Binder design against a bacterial cytokinin riboside 5'-monophosphate phosphoribohydrolase

A methionine on one of this enzyme's helices sits in the middle of the binding site, with more helical surface on one side and beta strands on the other. The binder is a 63-residue minibinder. None of these designs has been made or assayed, so every structure and every effect on binding is a prediction.

Target sequence: MSKIQNFDNLQTLTEDQFNLLKVIQTEYKMGMLALNSLGAHTLTVYGGSMVQKTDLAYHNVLKISELLSKKGWGIASGGGPGIMTAALDGAKKGGSKAIAFCIDIPGESPAPNRDVSLVFTQFSVRKYILRQSDAFVFAPGGLGTLDELMELLTLIKTNKYPQKPLFLLDSKFWSGYMKWFEEILLNERKVVAQDFLKLFILIDKPEDIIKHIYGNQNKITG

Starting binder: MRKEVVRTMIKIAAAVLEDFTDNEEVKEEFMKFVEKMLNDHGGSIPPAELVQIIQEMIRKAEQ

Here is the predicted structure of the unmutated complex.
Amino acid sequence: MSKIQNFDNLQTLTEDQFNLLKVIQTEYKMGMLALNSLGAHTLTVYGGSMVQKTDLAYHNVLKISELLSKKGWGIASGGGPGIMTAALDGAKKGGSKAIAFCIDIPGESPAPNRDVSLVFTQFSVRKYILRQSDAFVFAPGGLGTLDELMELLTLIKTNKYPQKPLFLLDSKFWSGYMKWFEEILLNERKVVAQDFLKLFILIDKPEDIIKHIYGNQNKITG
Amino acid sequence: MRKEVVRTMIKIAAAVLEDFTDNEEVKEEFMKFVEKMLNDHGGSIPPAELVQIIQEMIRKAEQ
């Protein structure tokens, strides 16, 4: 049966729909293979594109990435500026592989000759690939960082994704979210459980990530 | 590091190409294009554009 003969049939895709599915499949496969190429363990770093190099969070992300990179971890990040660049710079300093998982919008292009990159058209695919790592750091950021954090926490809470080490870097930055979470979501509205606070680990010192990952033999083994 | 990165991306493109065609002439043409693109552009791959190119090469080979 030709596609034209089934045009009005709910079982037949249009050419545009078929091509979109091919793009989505290819983006998933290339993303998964790229993430696999980073080695046995990967860290994904999320954080704000507007965080300056003079910010303590920038320096701490760079150091976290360097420390795990020296332990053989691959580093994944978005390709934008700020925290995402700090993560990739830390990987370079530590000597491991890193990949930028970019989206085709202004401000997400990697610098030439610097980072391996994939450029996605689908936000949903990019978000999926970035959350397939073995551990996660959420540095200070804006709405995009919060979107990625909320999605990952929701997937873990609903058992759609396994619990993995999830770090919130910079307790001062996250204090407002934690206060709102406890006062409104947990106590006033009662829309989250008390054990929700166990889904992540607040850190301020880069070396504490090593302590948490390697100080417990059954969380991640290398 | 840059040359290792480019080699990695070439291998990934080759693995994806297997999902589209068994035609060895199309595969060879596409891999030449990928290698040139990566050597000229420093390791950035836009998968959606690669899909368009693969599909056009297949379409031309079938006509």

In the starting model, the methionine, target M30, is surrounded by binder I12, V16, I45, P47 and L50. Binder helix 1 runs across the target helix and reaches target V116 and L118. A binder loop makes backbone hydrogen bonds to the strand bearing target S117 and V119, and binder helix 3 begins over target V23, T26 and E27. Each variant is built on and compared with the baseline, the leading design at that point. Substitutions are always in the binder, and target residues are labelled as such.

Variant 1. If V16L+F20K is introduced, the predicted verdict for binding is severe impairment. In the baseline, V16 on helix 1 rests against target T26, K29 and M30, while F20 only grazes target K22 and T26. The variant cannot be placed reliably on the target, so its contacts are unknown. Leucine may be too long for the space at 16, and lysine brings a positive charge near target K22, but the two effects cannot be separated. Neither substitution is kept.

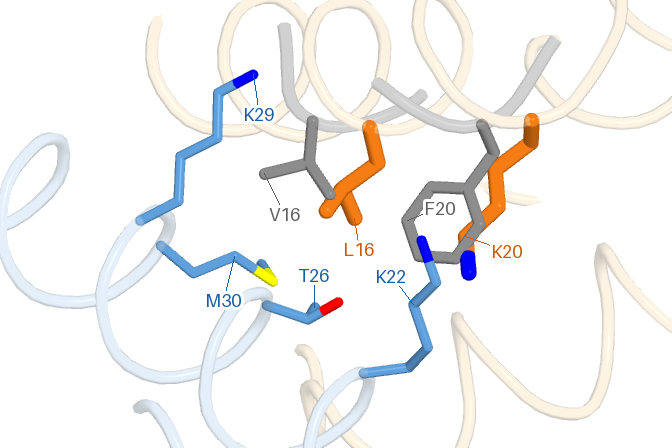
V16L+F20K beside target K22, T26, K29 and M30, with old side chains in gray, new ones in orange and target residues in blue. Dashes in these pictures mark polar contacts in a single prediction; the text follows the consensus of the predictions, so the two can differ.

Variant 2. For the V51F variant, predicted affinity relative to the baseline falls sharply. V51 on helix 3 lies against target V23 and T26, and with phenylalanine there the model finds no convincing bound arrangement. A compact valine suits two closely apposed helices, whereas a rigid aromatic ring probably holds them apart. V51 stays.

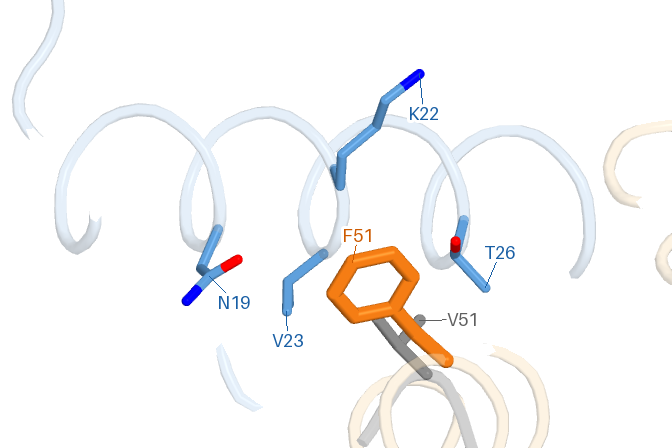
V51F with target N19, K22, V23 and T26.

Variant 3. Annotation for A48T: predicted to be affinity-reducing. The methyl group of A48, early in helix 3, touches target V23. The threonine variant has no dependable docked structure. Threonine is larger, branches at its beta carbon and is less comfortable in a helix than alanine, any of which could disturb this close approach. The baseline is unchanged.

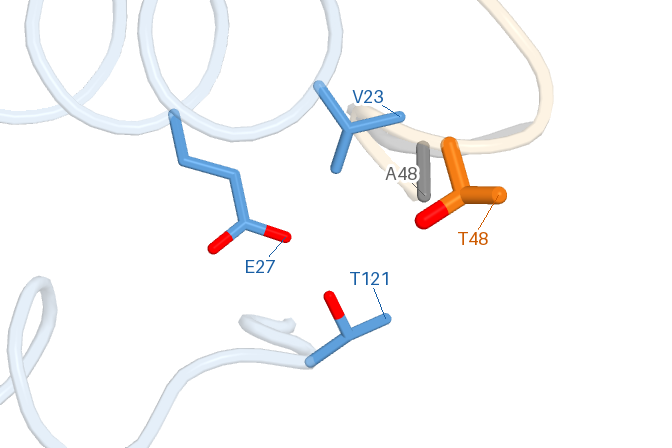
A48T with target V23, E27 and T121.

Variant 4. If I45L is introduced, binding is expected to improve. Both residues at this loop position contact target M30 and L118, and both make backbone hydrogen bonds with target S117 and V119. Further away, M1 gains contact with target S96 and K97, and R2 bonds to the backbone of target N113. Leucine has the same volume as isoleucine but branches one carbon further out, which may fit better between the target's helix and strand. The unchanged local partners leave that an inference. I45L enters the baseline.

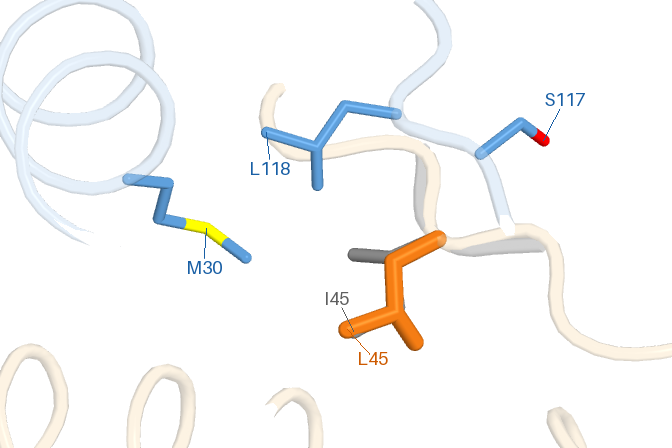
I45L with target M30, S117 and L118.

Variant 5. For the L45F+P47S variant, computed affinity drops far below that of the baseline. F45 keeps the partners of L45. S47, at the start of helix 3, retains proline's contacts with target E27 and M30 and adds hydrogen bonds to target E27 and the backbone of target V119. F20 now meets target K22, while M1 and R2 lose the contacts they gained with I45L. The new hydrogen bonds evidently do not make up for the cost, which could come from the bulk of phenylalanine, the loss of proline's rigidity, or both. The pair is discarded.

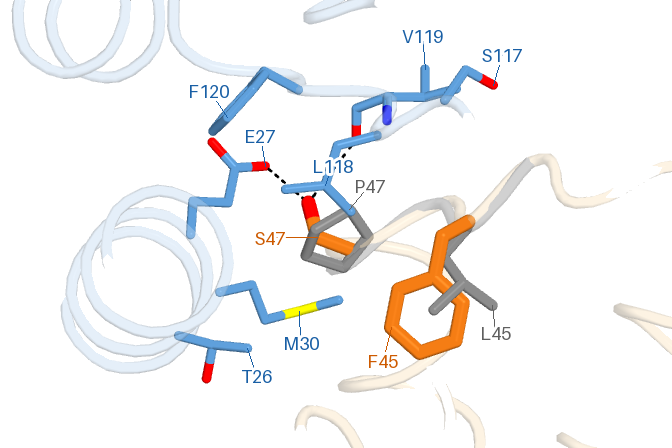
L45F+P47S with target T26, E27, M30, S117, L118, V119 and F120.

Variant 6. Annotation for P47D: strongly affinity-reducing in the prediction. P47 presents a nonpolar ring to target E27 and M30, and its replacement leaves the binding mode uncertain. Aspartate removes the ring's restraint on the backbone and would put a negative charge beside target E27, a plausible double penalty. P47 is retained.

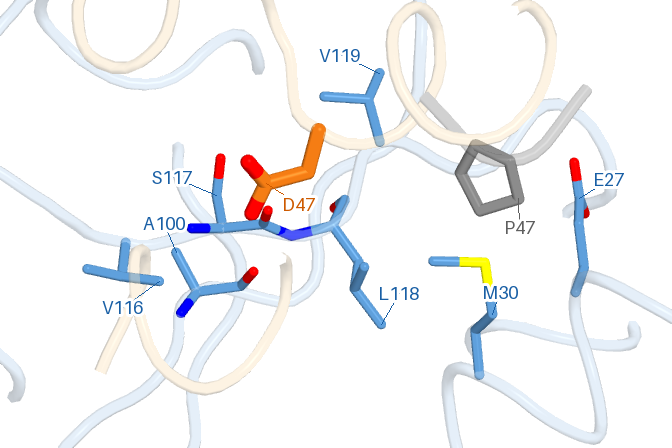
P47D, superimposed on the earlier design's pose, with target E27, M30, A100, V116, S117, L118 and V119.

Variant 7. If L45M is introduced, the modelled result is impaired binding. M45 still touches target M30 and L118 and keeps the backbone bonds to target S117 and V119, and F20 picks up target K22. These contacts do not account for the decline. Methionine is hydrophobic but slimmer and more flexible than leucine, so it may fill the space less snugly. L45 remains.

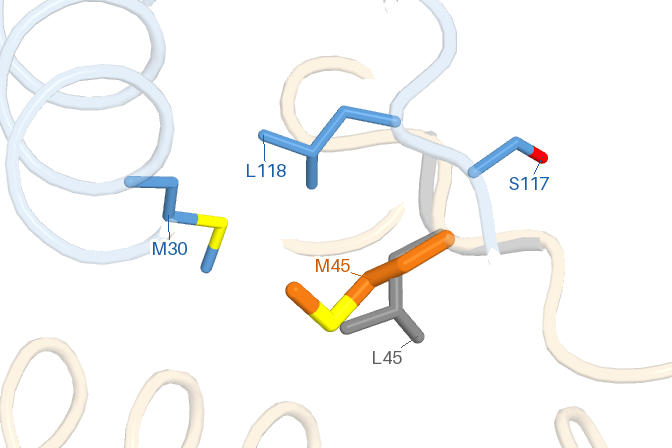
L45M with target M30, S117 and L118.

Variant 8. For the L45N variant, expected affinity falls steeply. Where L45 sits against target M30 and L118 and pairs with the strand, N45 yields no trustworthy complex. Asparagine resembles leucine in outline, but its amide would have to shed water to lie between hydrophobic side chains that offer little in return. Shape alone seems insufficient here, and the baseline stands.

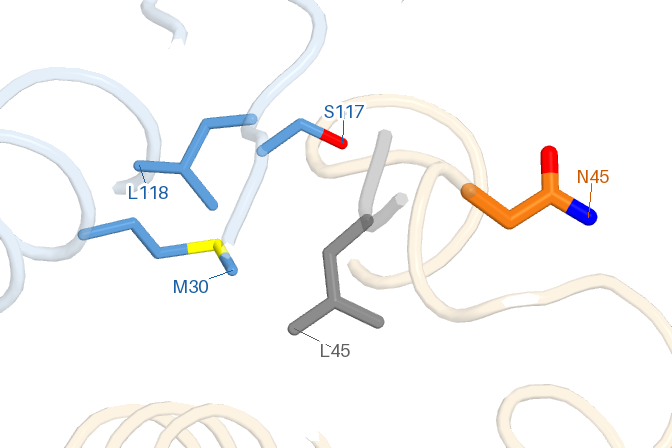
L45N with target M30, S117 and L118.

Variant 9. Annotation for P47M: computed to be affinity-reducing. M47 keeps the contacts with target E27 and M30, extends to target L118 and F120, and forms a backbone hydrogen bond with target V119. At the other end of the interface, R2 loses its bond to target N113, and V5 comes away from target K97 and I99. The longer side chain may shift the whole binder. Serine, aspartate and methionine all appear in poorer variants, which suggests that proline's fixed geometry matters at the junction of loop and helix. P47M is dropped.

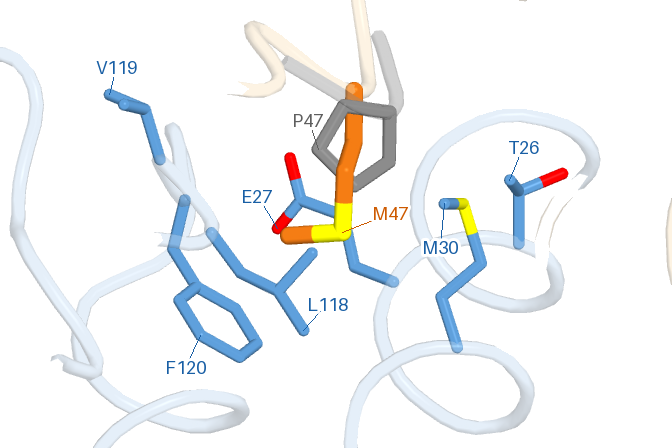
P47M with target T26, E27, M30, L118, V119 and F120.

Variant 10. If D19N is introduced, the predicted verdict is essentially no change. D19 on helix 1 forms a salt bridge with target K29, whereas N19 holds no lasting contact with the target. Elsewhere, L17 gains target M30 and P47 gains target L118, while L45 and L50 lose touch with target M30. The salt bridge appears to be worth little, as is common when water competes for both charges, although the rearrangement may mask a small cost. The baseline keeps D19.

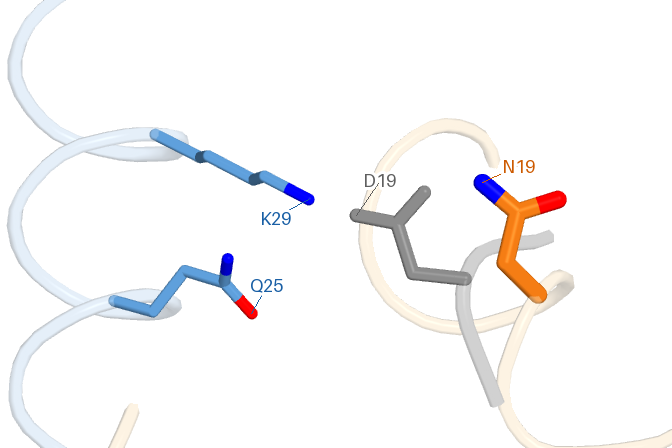
D19N with target Q25 and K29.

Variant 11. For the V5M variant, predicted affinity rises. In the current baseline, V5 near the start of helix 1 contacts target K97, I99 and V116, and M5 has the same partners. R2 loses its bond to the backbone of target N113 and E4 loses its side-by-side contact with target K97, so new partners cannot explain the gain. A longer, flexible side chain may cover this largely nonpolar strand surface more fully, and methionine also favors a helix more than valine does. V5M joins I45L in the baseline.

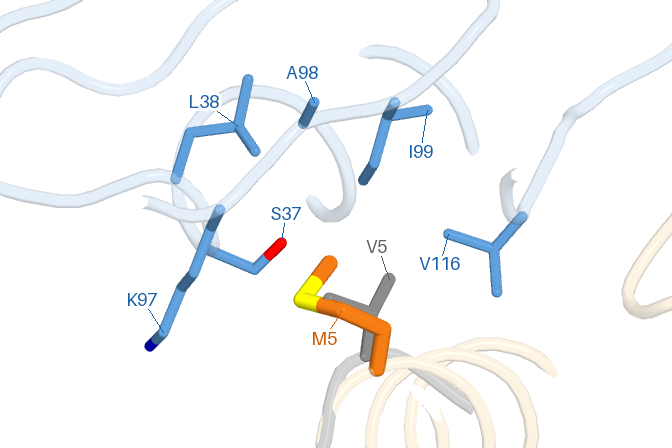
V5M with target S37, L38, K97, A98, I99 and V116.

Variant 12. Annotation for S44N+L45F: predicted to be heavily affinity-reducing. N44 preserves the hydrogen bond that S44 makes from the loop to target S117. F45 keeps the backbone pairing and touches target M30 and L118, whereas L45 in this baseline touches only target M30. E4 regains target K97 and M5 reaches target L38, so the contacts give no hint of the loss. L45F is shared with variant 5 and is the natural suspect, but it has not been isolated. Neither substitution is carried forward.

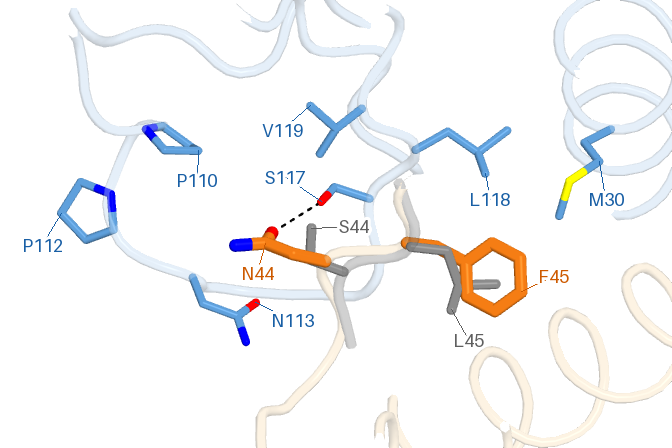
S44N+L45F with target M30, P110, P112, N113, S117, L118 and V119.

Variant 13. If A13L is introduced, binding is expected to suffer badly. A13 on helix 1 lies just within reach of target M30, and L13 makes full contact with it. At the same time, V16 and L50 both lose target M30, and R2 loses a bond to the backbone of target R114. The leucine probably intrudes on an already filled space and displaces the side chains enclosing the methionine. A13 stays.

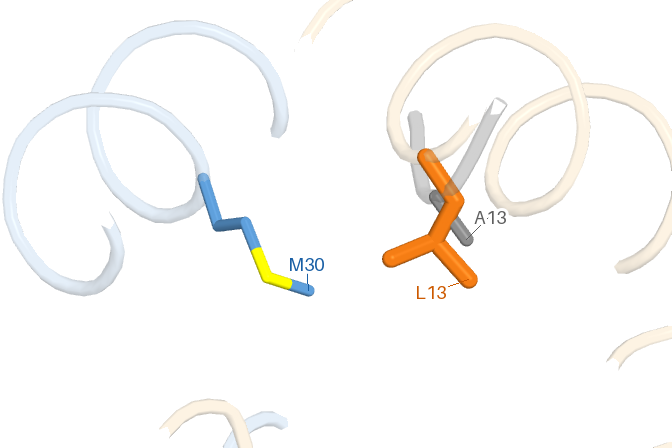
A13L with target M30.

Variant 14. For the L45Y variant, modelled affinity falls a long way. Y45 keeps the backbone bonds to target S117 and V119 and the contact with target M30, and adds target L118, but L50 is parted from target M30. This single substitution supports the idea that an aromatic ring is too bulky at 45, with tyrosine's hydroxyl a possible further burden. The baseline retains leucine.

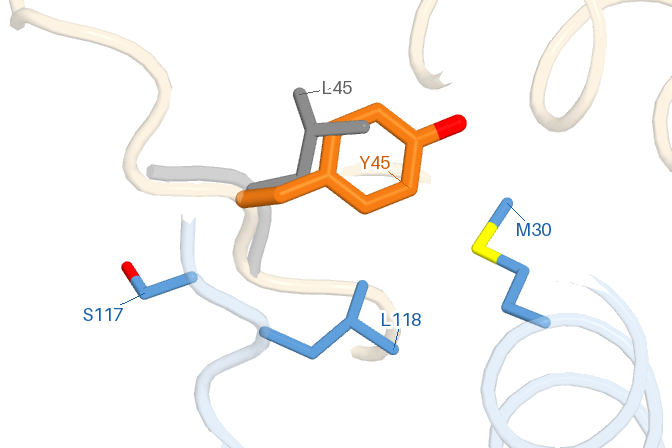
L45Y with target M30, S117 and L118.

Variant 15. Annotation for A13V: approximately affinity-neutral by prediction. V13, like alanine, only brushes target M30. M9 takes over the contact with target I99 from M5, and F20 meets target K22, while A15 loses its backbone hydrogen bond to target K29 and L50 loses target M30. Position 13 seems to have room for valine but not for leucine's longer reach. Because L50 also lets go here, that loss alone is unlikely to explain variants 13 and 14. A13V is not adopted.

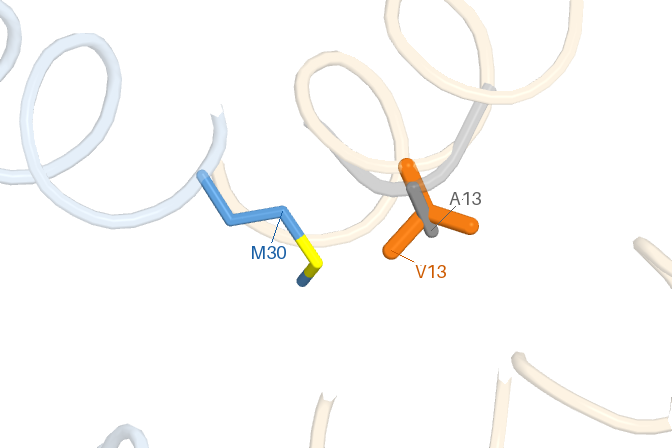
A13V with target M30.

Variant 16. If A48V is introduced, the computed verdict for binding is impairment. V48 keeps alanine's contact with target V23 and adds target T121, and R2 bonds to the backbone of target D115. These additions do not explain the result. Valine and threonine are similar in shape and both fare worse than alanine, which points to size or beta branching more than polarity. A48 is kept.

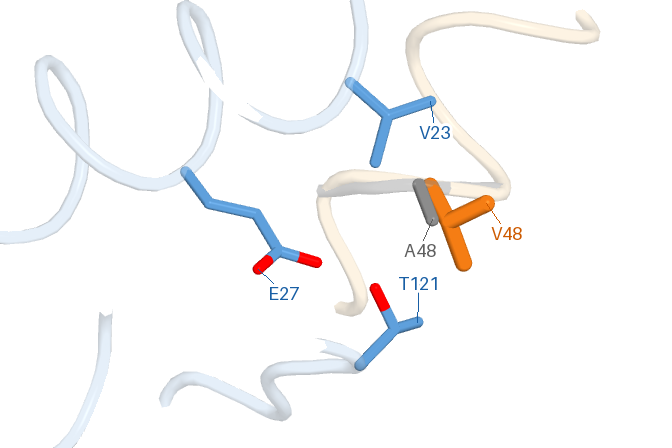
A48V with target V23, E27 and T121.

Variant 17. For the G43P+P46S variant, predicted affinity increases. G43 offers only a backbone hydrogen bond to target S117, and P43 keeps it while laying its ring against target V116. Position 46, in the same loop, has only marginal contact with target V119 as either proline or serine. P47 gains target T26, and R2 loses its bond to the backbone of target R114. P43 may add nonpolar contact and preorganize the loop, and S46 may let it relax, but neither can be credited separately. Both enter the baseline.

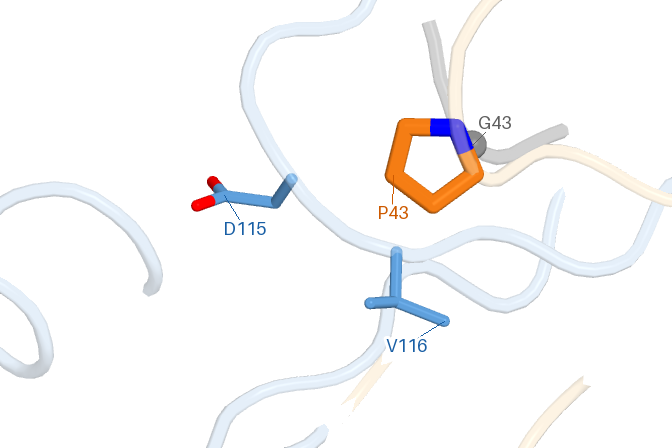
G43P with target D115 and V116.

The best design overall carries V5M+G43P+I45L+P46S. Its interface is modelled with confidence, and it is predicted to bind far better than the starting binder.

Final binder: MRKEMVRTMIKIAAAVLEDFTDNEEVKEEFMKFVEKMLNDHGPSLSPAELVQIIQEMIRKAEQ

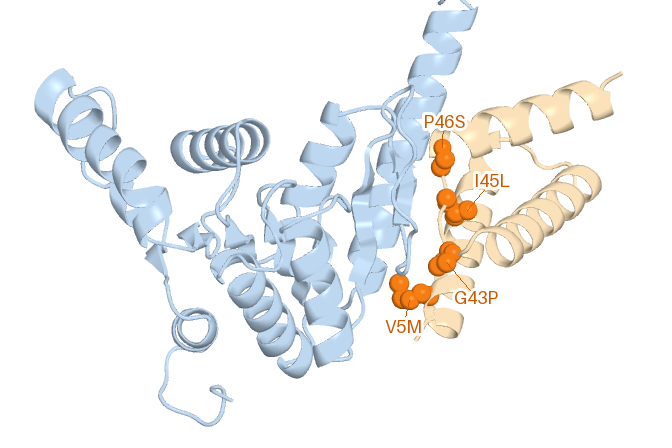
The final complex, with the target in pale blue, the binder in pale orange and the side chains that differ from the start as orange spheres.

For this target, the predictions favor a close, nonpolar enclosure of target M30, supplied by binder I12, V16, L45, P47 and L50, next to a loop whose backbone pairs with target S117 and V119. Position 45 does best with leucine. Isoleucine and methionine are weaker in the models, and asparagine and the aromatic-containing variants are much weaker. Position 47 favors proline over every replacement tried.

On the strand side, the predictions favor nonpolar cover for target I99, V116 and L118, provided by methionines at binder positions 5 and 9 and by P43, introduced together with S46. Against the target helix they favor small side chains: alanine or valine at 13, alanine at 48, and valine over phenylalanine at 51. The salt bridge from D19 to target K29 appears optional. The changes to avoid are extra bulk where the helices meet, a polar side chain at 45 and a negative charge beside target E27. Added contacts are a poor guide by themselves, since several variants gain them and still lose predicted affinity.